# Fitting a helical minibinder to a STAS domain

The binder covers a mostly helical surface on a STAS domain-containing protein from Pseudomonadota. Leucines, an alanine, a valine and a histidine form a largely nonpolar patch, with a pair of serines and several charged side chains nearby.

Target sequence, possibly one domain of the protein: MLVLPATVGISDARDVLRLLKQALVREPADQLVIDAGGLHDFDSSVLAVLLECRRLAQASGRSFAMRSPPSRLSQLARLHGVQELLGLNGEPAASVAPA

Starting minibinder, 81 residues: SKKAMLVFMLYLLAKYLKGGEAAEEIKKEANEHSKGKLEKFKKSEEGKEIYEKLEKAKKDDKAMEEVLKEFNKLVDEELSN

Co-folded model of the target and the binder:
């Protein structure tokens, strides 16, 4: 699981993406999960970061999922028309409890 | 039209961050989402103007940041509705 920092803006996005790429290589799981529970301050550059993470996961045969996305992140994704690509168009599809 | 513009600007932002491959994936998905309106927008005068701005700015991080600031203002206005 990869954790987004509290702030992702235009000036930070390249560095955030670089760090996420490095962590992605170090965590070879069947699913790439991005935890956005700590994300508070962001602009549309965060969507570009997330879309690249999704692309890299797919290229390595992994599924992609978001965890704890702020509602504003989902609204932003919807505004740009990429909510389905990022899995931000509603509640998680899986309703199964862990176990 | 406004949706197509926002998708197009996100595509260009992704090019700025990565240099290509993410942009093609975004363009493909956004074009399907917009039912081809993205391609029509790219050929419009508004779309050509945005493209030229970002093409000039892609080798100048300061210019790119200024263009993206303007884009962020537009996004913030839309989210405030």
């Amino acid at each position: 699981m990869l954790v987004l920092p509290a702030t992702v803006g235009i000036s930070d996005a390249r560095d955030v993406l670089r760090l996420l790429k490095q962590a992605l290589v170090r965590e070879p799981a069947d699913q790439l999960v991005i935890d956005a529970g700590g994300l508070h301050d962001f602009d549309s550059s965060v969507l570009a970061v997330l879309l690249e993470c999704r692309r890299l996961a797919q290229a390595s045969g992994r599924s992609f999922a978001m965890r704890s996305p702020p509602s504003r992140l989902s609204q932003l994704a919807r505004l740009h028309g990429v909510q389905e690509l990022l899995g931000l168009n509603g509640e998680p599809a899986a309703s199964v409890a862990p176990a | 039209s406004k949706k197509a513009m926002l998708v197009f600007m996100l595509y260009l932002l992704a090019k700025y961050l990565k240099g290509g491959e993410a942009a093609e994936e975004i363009k493909k998905e956004a074009n399907e989402h917009s039912k081809g309106k993205l391609e029509k927008f790219k050929k419009s005068e508004e779309g050509k103007e945005i493209y030229e701005k970002l093409e000039k700015a892609k080798k100048d991080d300061k210019a790119m940041e200024e263009v993206l600031k303007e884009f962020n203002k537009l996004v913030d206005e839309e989210l405030s509705n």

All structures and binding effects here come from computation, and none has been measured. Each variant is built on the best design so far, called the parent, and compared with it. Changes always refer to binder residues.

## 1. Lys18Ile

This change gives a large predicted gain. Binder Lys18, in helix 1, rests against target Glu52 but also puts a positive charge near target Arg55. Isoleucine keeps the Glu52 contact and adds target Leu17 and Ala48, so the benefit probably combines less repulsion with better nonpolar packing. This becomes the parent.

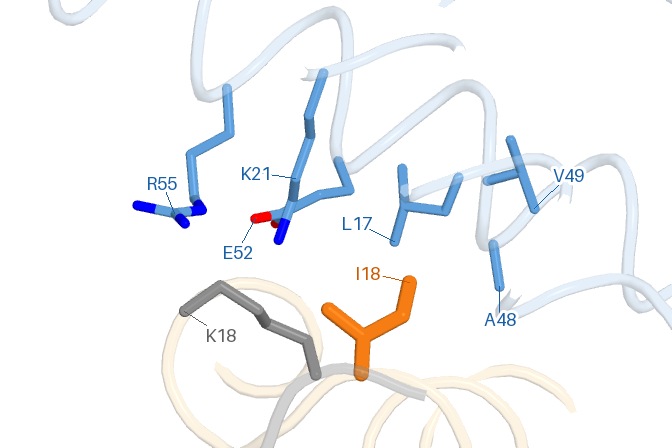
Lys18Ile, with the old side chain gray, the new one orange and target residues blue, including Leu17, Ala48, Glu52 and Arg55. The close-ups each come from a single predicted structure, whose polar contacts are dashed; the description keeps to bonds found in a majority of the models.

## 2. Leu13Asn

The variant is predicted to bind more weakly. Binder Leu13 lies across target Ser44 and Ser45, whereas asparagine reaches only Ser45, and binder Leu17 loses its backbone hydrogen bond to target Arg14. Partly burying an amide that finds no hydrogen bond to the target may be the cost. Leucine stays.

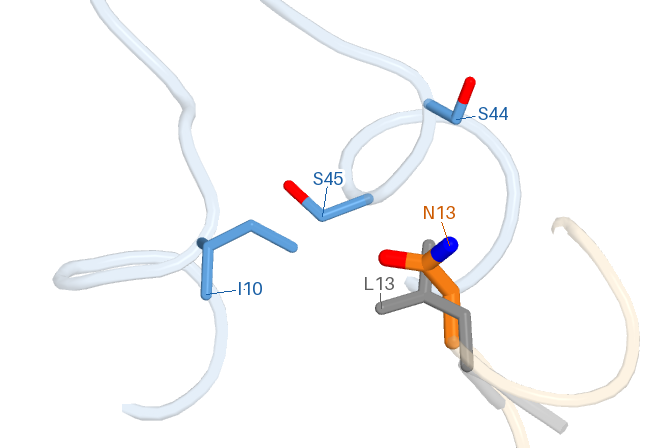
Leu13Asn beside target Ile10, Ser44 and Ser45.

## 3. Glu25His

Predicted binding is essentially unchanged. In helix 2, binder Glu25 forms a salt bridge with target Arg54. Histidine hydrogen-bonds to the same arginine and leans on target Arg55, apparently an even trade. The parent is kept.

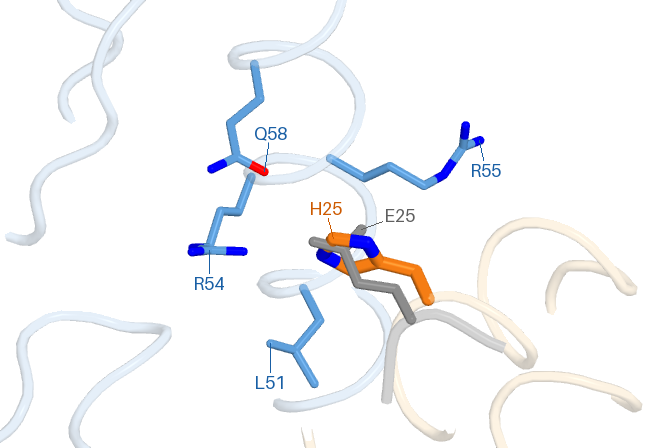
Glu25His near target Arg54 and Arg55.

## 4. Leu17Phe + Ile18Gly + Ala22Lys

Together these cause a large predicted loss, and the variant cannot be placed reliably on the target. In the parent, binder Leu17 meets target Ile10, Arg14 and Ser45, while binder Ala22 grazes target Glu52 and Arg55. Phenylalanine might crowd its site, glycine removes the Ile18 side chain and may loosen the helix, and lysine could repel Arg55. These effects cannot be separated, and none of the changes is kept.

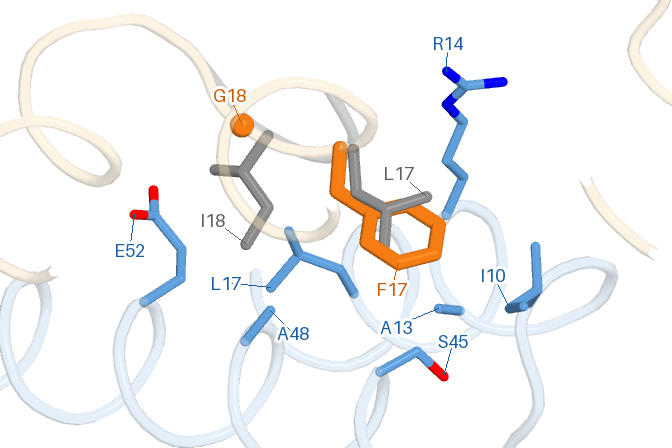
Leu17Phe and Ile18Gly among target Ile10, Arg14, Leu17, Ala48 and Glu52.

## 5. Leu13Tyr + Ile18Val + Glu25His

This combination is predicted to bind about as well as the parent, which stays. Binder Val18 touches the same target residues as isoleucine, suggesting that a smaller branched side chain can serve. Binder Tyr13 keeps only target Ser44. Binder His25 gives up the salt bridge to target Arg54, but binder Glu29 picks one up, perhaps compensating.

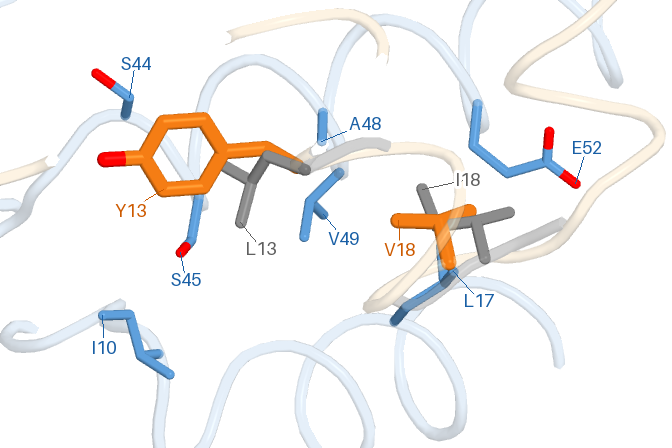
Ile18Val and Leu13Tyr with target Leu17, Ser44, Ser45, Ala48 and Glu52.

## 6. Val7Asn + Ile18Lys + Phe71Thr

Much weaker binding is predicted, with no trustworthy model of the complex. Restoring binder Lys18 undoes the change from variant 1 and probably contributes. The variant also replaces binder Phe71, which sits against target Ser44 and His80, and binder Val7, which skims His80, so the blame may be shared. All three changes are dropped.

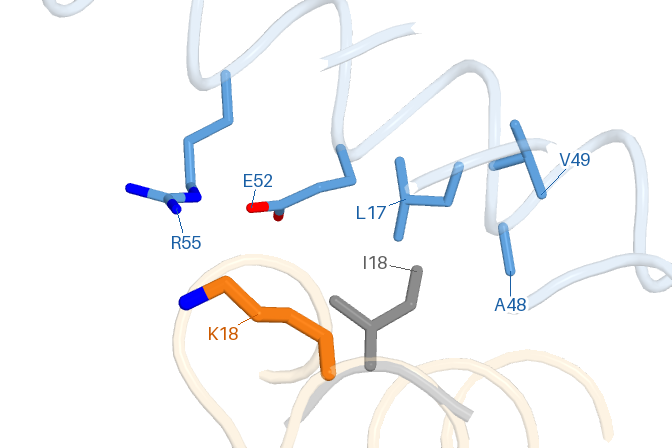
Ile18Lys facing target Leu17, Ala48, Glu52 and Arg55.

## 7. Asn72Lys

The prediction hardly moves. Binder Asn72, in helix 5, hydrogen-bonds to Asp43 in a target loop. Lysine stays against the aspartate without that bond, and the attraction of opposite charges may make up the difference. Asparagine is retained.

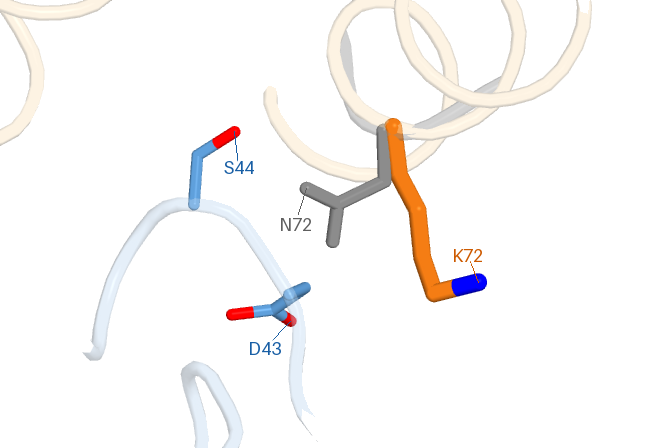
Asn72Lys next to target Asp43 and Ser44.

## 8. Leu6Phe

The result is a predicted gain. Like leucine, binder Phe6 lies against target Leu79 and His80 and makes a backbone hydrogen bond to His80. Since the partners are the same, the larger ring plausibly just covers them better. Binder Leu17 also adds packing against target Arg14. Phe6 is carried forward.

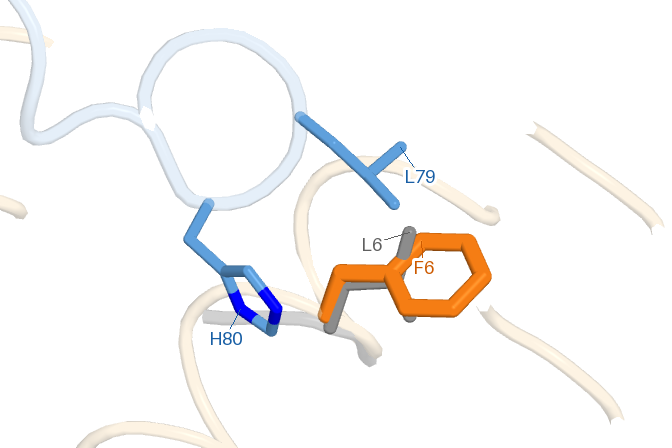
Leu6Phe against target Leu79 and His80.

## 9. Leu13Lys + Ala30Leu

This pair is predicted to bind much more tightly. Binder Lys13 exchanges leucine's packing against the two target serines for a hydrogen bond to Ser44. Binder Leu30 reaches target Leu51, where alanine has no consistent contact. Binder Leu10 also gains target Ala48 and Leu51, although binder Lys3 and Phe6 each lose a hydrogen bond. A better polar match and fuller nonpolar packing could both contribute, but neither change is tested alone. Both enter the parent.

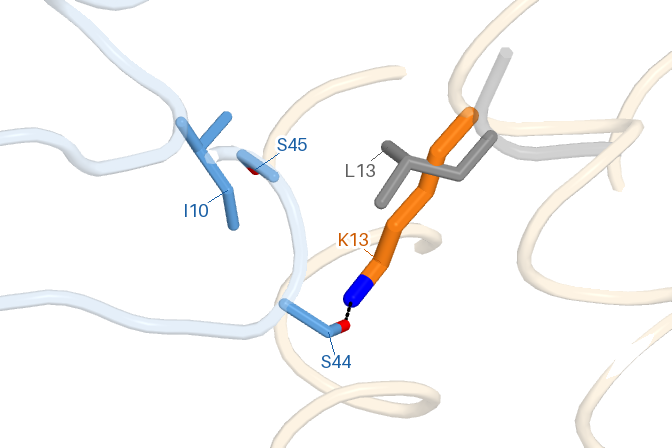
Leu13Lys beside target Ile10, Ser44 and Ser45.

## 10. Leu30Tyr

A large predicted loss follows. Tyrosine leaves target Leu51 and only brushes target Gly81, while binder Leu10 loses target Ala48 and Leu51. The long, polar-tipped ring seems to fit poorly and disturb the packing around it. Leucine remains.

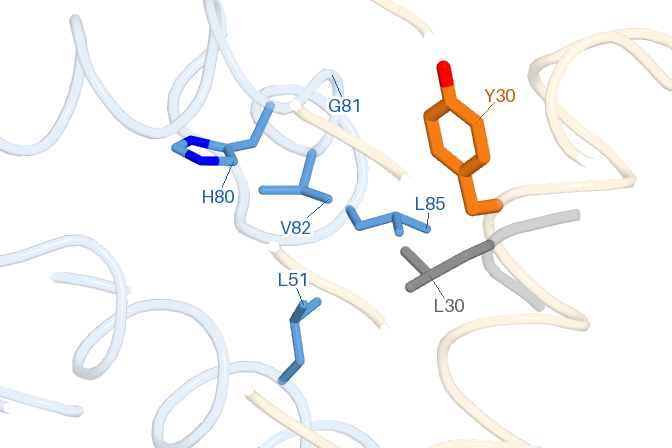
Leu30Tyr with target Leu51, Gly81, Val82 and Leu85.

## 11. Lys3Gln

This change is predicted to be neutral. Glutamine keeps lysine's contact with target Gly81 and adds a hydrogen bond to the backbone of target Arg78. Such a bond may do little more than replace one to water. The parent is unchanged.

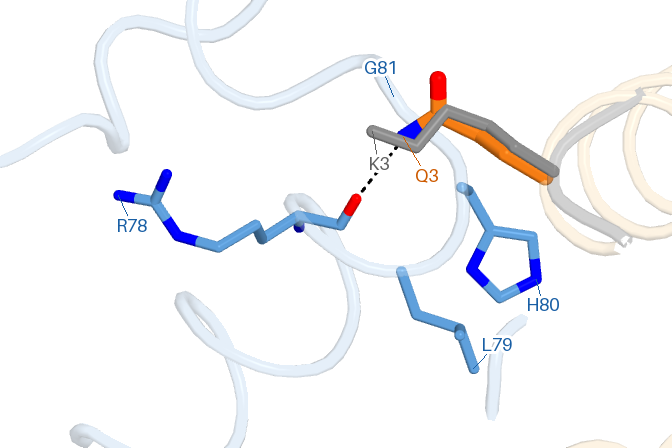
Lys3Gln along target Arg78, Leu79, His80 and Gly81.

## 12. Glu78Arg

Reversing this charge leaves predicted binding about level. Either side chain rests on target Leu79, presumably through its carbon stem, which would make the charge unimportant. Binder Leu30 loses its contact with target Leu51 at no evident cost. Glutamate stays.

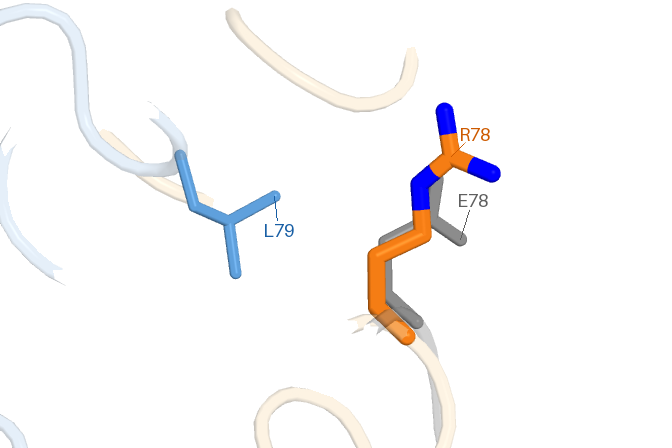
Glu78Arg beside target Leu79.

## 13. Val7His

Here the design is predicted to bind more weakly. Valine only skims target His80, while histidine hydrogen-bonds to its backbone. However, binder Lys13 loses its hydrogen bond to target Ser44, and binder Leu30 leaves target Leu51. The bulkier residue may shift how the binder sits, outweighing the new bond. Valine is kept.

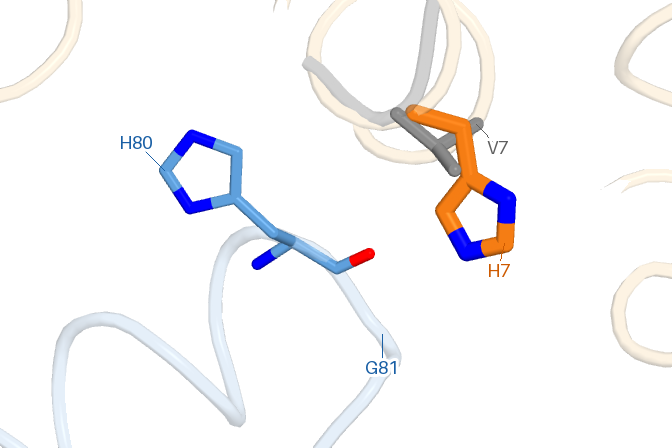
Val7His near target His80 and Gly81.

## 14. His33Phe + Val75Ala

Neither a gain nor a loss is predicted. Binder Phe33 keeps target Leu85 and adds target Glu84, but lacks histidine's hydrogen bond to the backbone of target Gly81. Binder Ala75 makes lighter contact than valine with target Leu79 and His80, while binder Lys13 gains a salt bridge to target Asp43. These effects may cancel, and the parent stands.

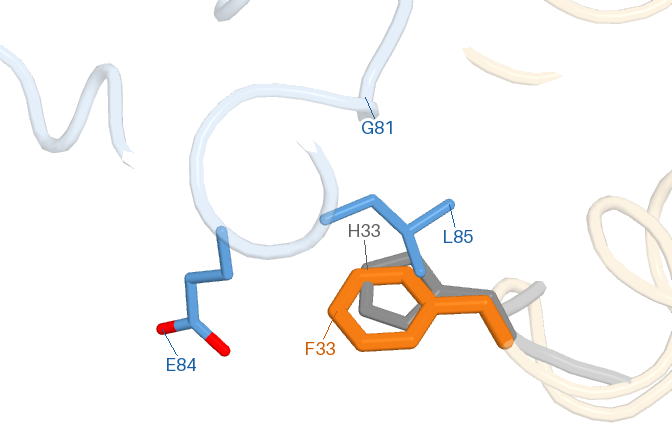
His33Phe with target Gly81, Glu84 and Leu85.

## 15. Ile26Pro + Glu78Ile

The predicted loss is large. Binder Ile26 covers target Leu51 and Glu52, whereas proline touches target Arg55 instead. Binder Ile78 still meets target Leu79. Proline is the likelier cause, since it lacks the backbone amide hydrogen that helix 2 needs, though it is not tested alone. Neither change is kept.

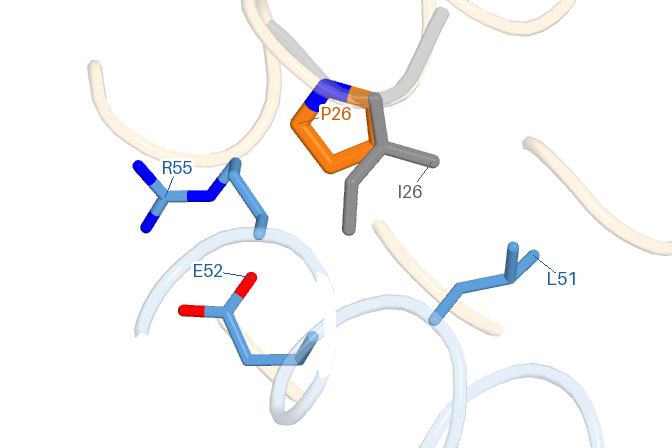
Ile26Pro facing target Leu51, Glu52 and Arg55.

## 16. Lys3Gln + Lys13Thr + Leu54Tyr

This variant is predicted to bind more tightly. Binder Gln3 keeps target Gly81, adds target His80 and bonds to the backbone of target Arg78. Binder Thr13 sits against target Ser45, giving up lysine's bond to target Ser44, whose side chain and backbone now bond to binder Asn72. Binder position 54 has no persistent target contact before or after. Lys3Gln alone is neutral, so the gain seems to need at least one other change. All three are carried forward.

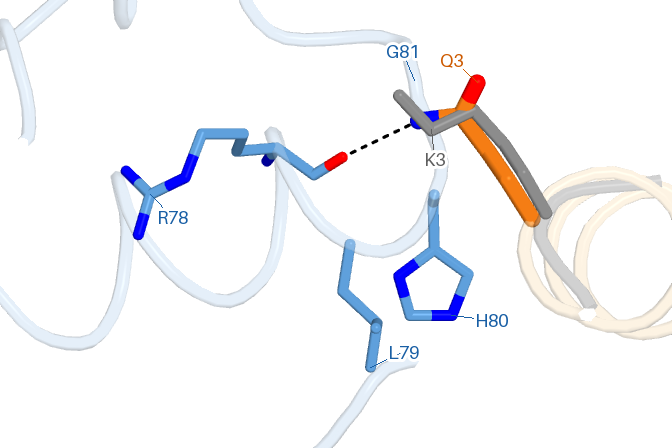
Lys3Gln beside target Arg78, His80 and Gly81.

## 17. Leu68Ile

Predicted binding stays much the same. Both isomers lie against target Ile10, which gains contacts with binder Tyr16 and Leu17 and loses one with binder Glu65. Either nonpolar shape appears acceptable, and leucine is retained.

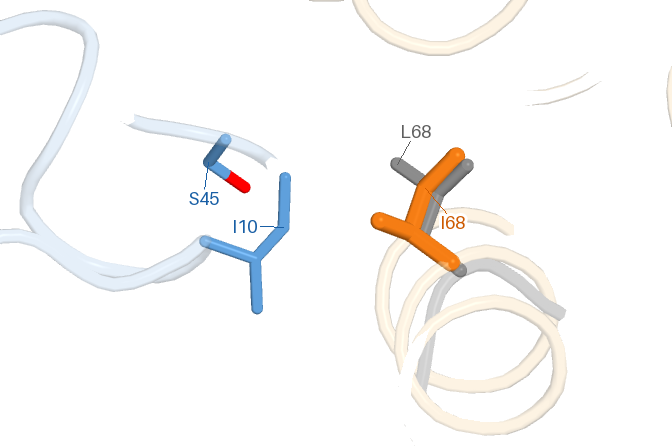
Leu68Ile near target Ile10 and Ser45.

## What this target wants from a binder

The best design is variant 16, predicted to bind much more tightly than the start. It carries Lys3Gln + Leu6Phe + Leu13Thr + Lys18Ile + Ala30Leu + Leu54Tyr.

Final sequence: SKQAMFVFMLYLTAKYLIGGEAAEEIKKELNEHSKGKLEKFKKSEEGKEIYEKYEKAKKDDKAMEEVLKEFNKLVDEELSN

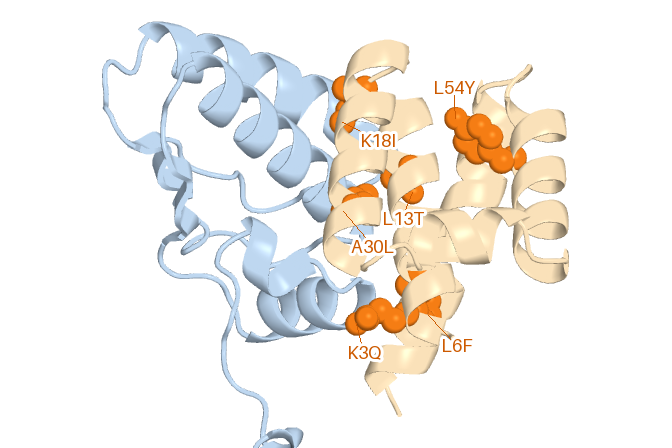
The final complex, with the target pale blue, the binder pale orange and side chains that differ from the start as orange spheres.

The predictions favor a nonpolar center, with binder Leu10 spanning target Leu47, Ala48, Leu51, His80 and Val82, and binder Ile26 and Leu30 joining it at Leu51. They prefer phenylalanine to leucine at binder position 6, over target Leu79 and His80, and a branched nonpolar residue at binder position 18.

Polar contacts surround this center: binder Asn72 with target Asp43 and Ser44, and binder Glu25, Glu29 and Asp76 with target Arg55, Arg54 and Arg72, respectively. Binder positions 25, 68, 72 and 78 tolerate the single changes tried. At binder position 13, lysine and threonine appear in favored designs, but only alongside other changes.

On the binder, the predictions argue against lysine at 18, asparagine at 13, histidine at 7, tyrosine at 30 and, less certainly, glycine or proline within the contacting helices. An extra hydrogen bond does not by itself ensure a predicted gain, so check what each change does to the rest of the interface.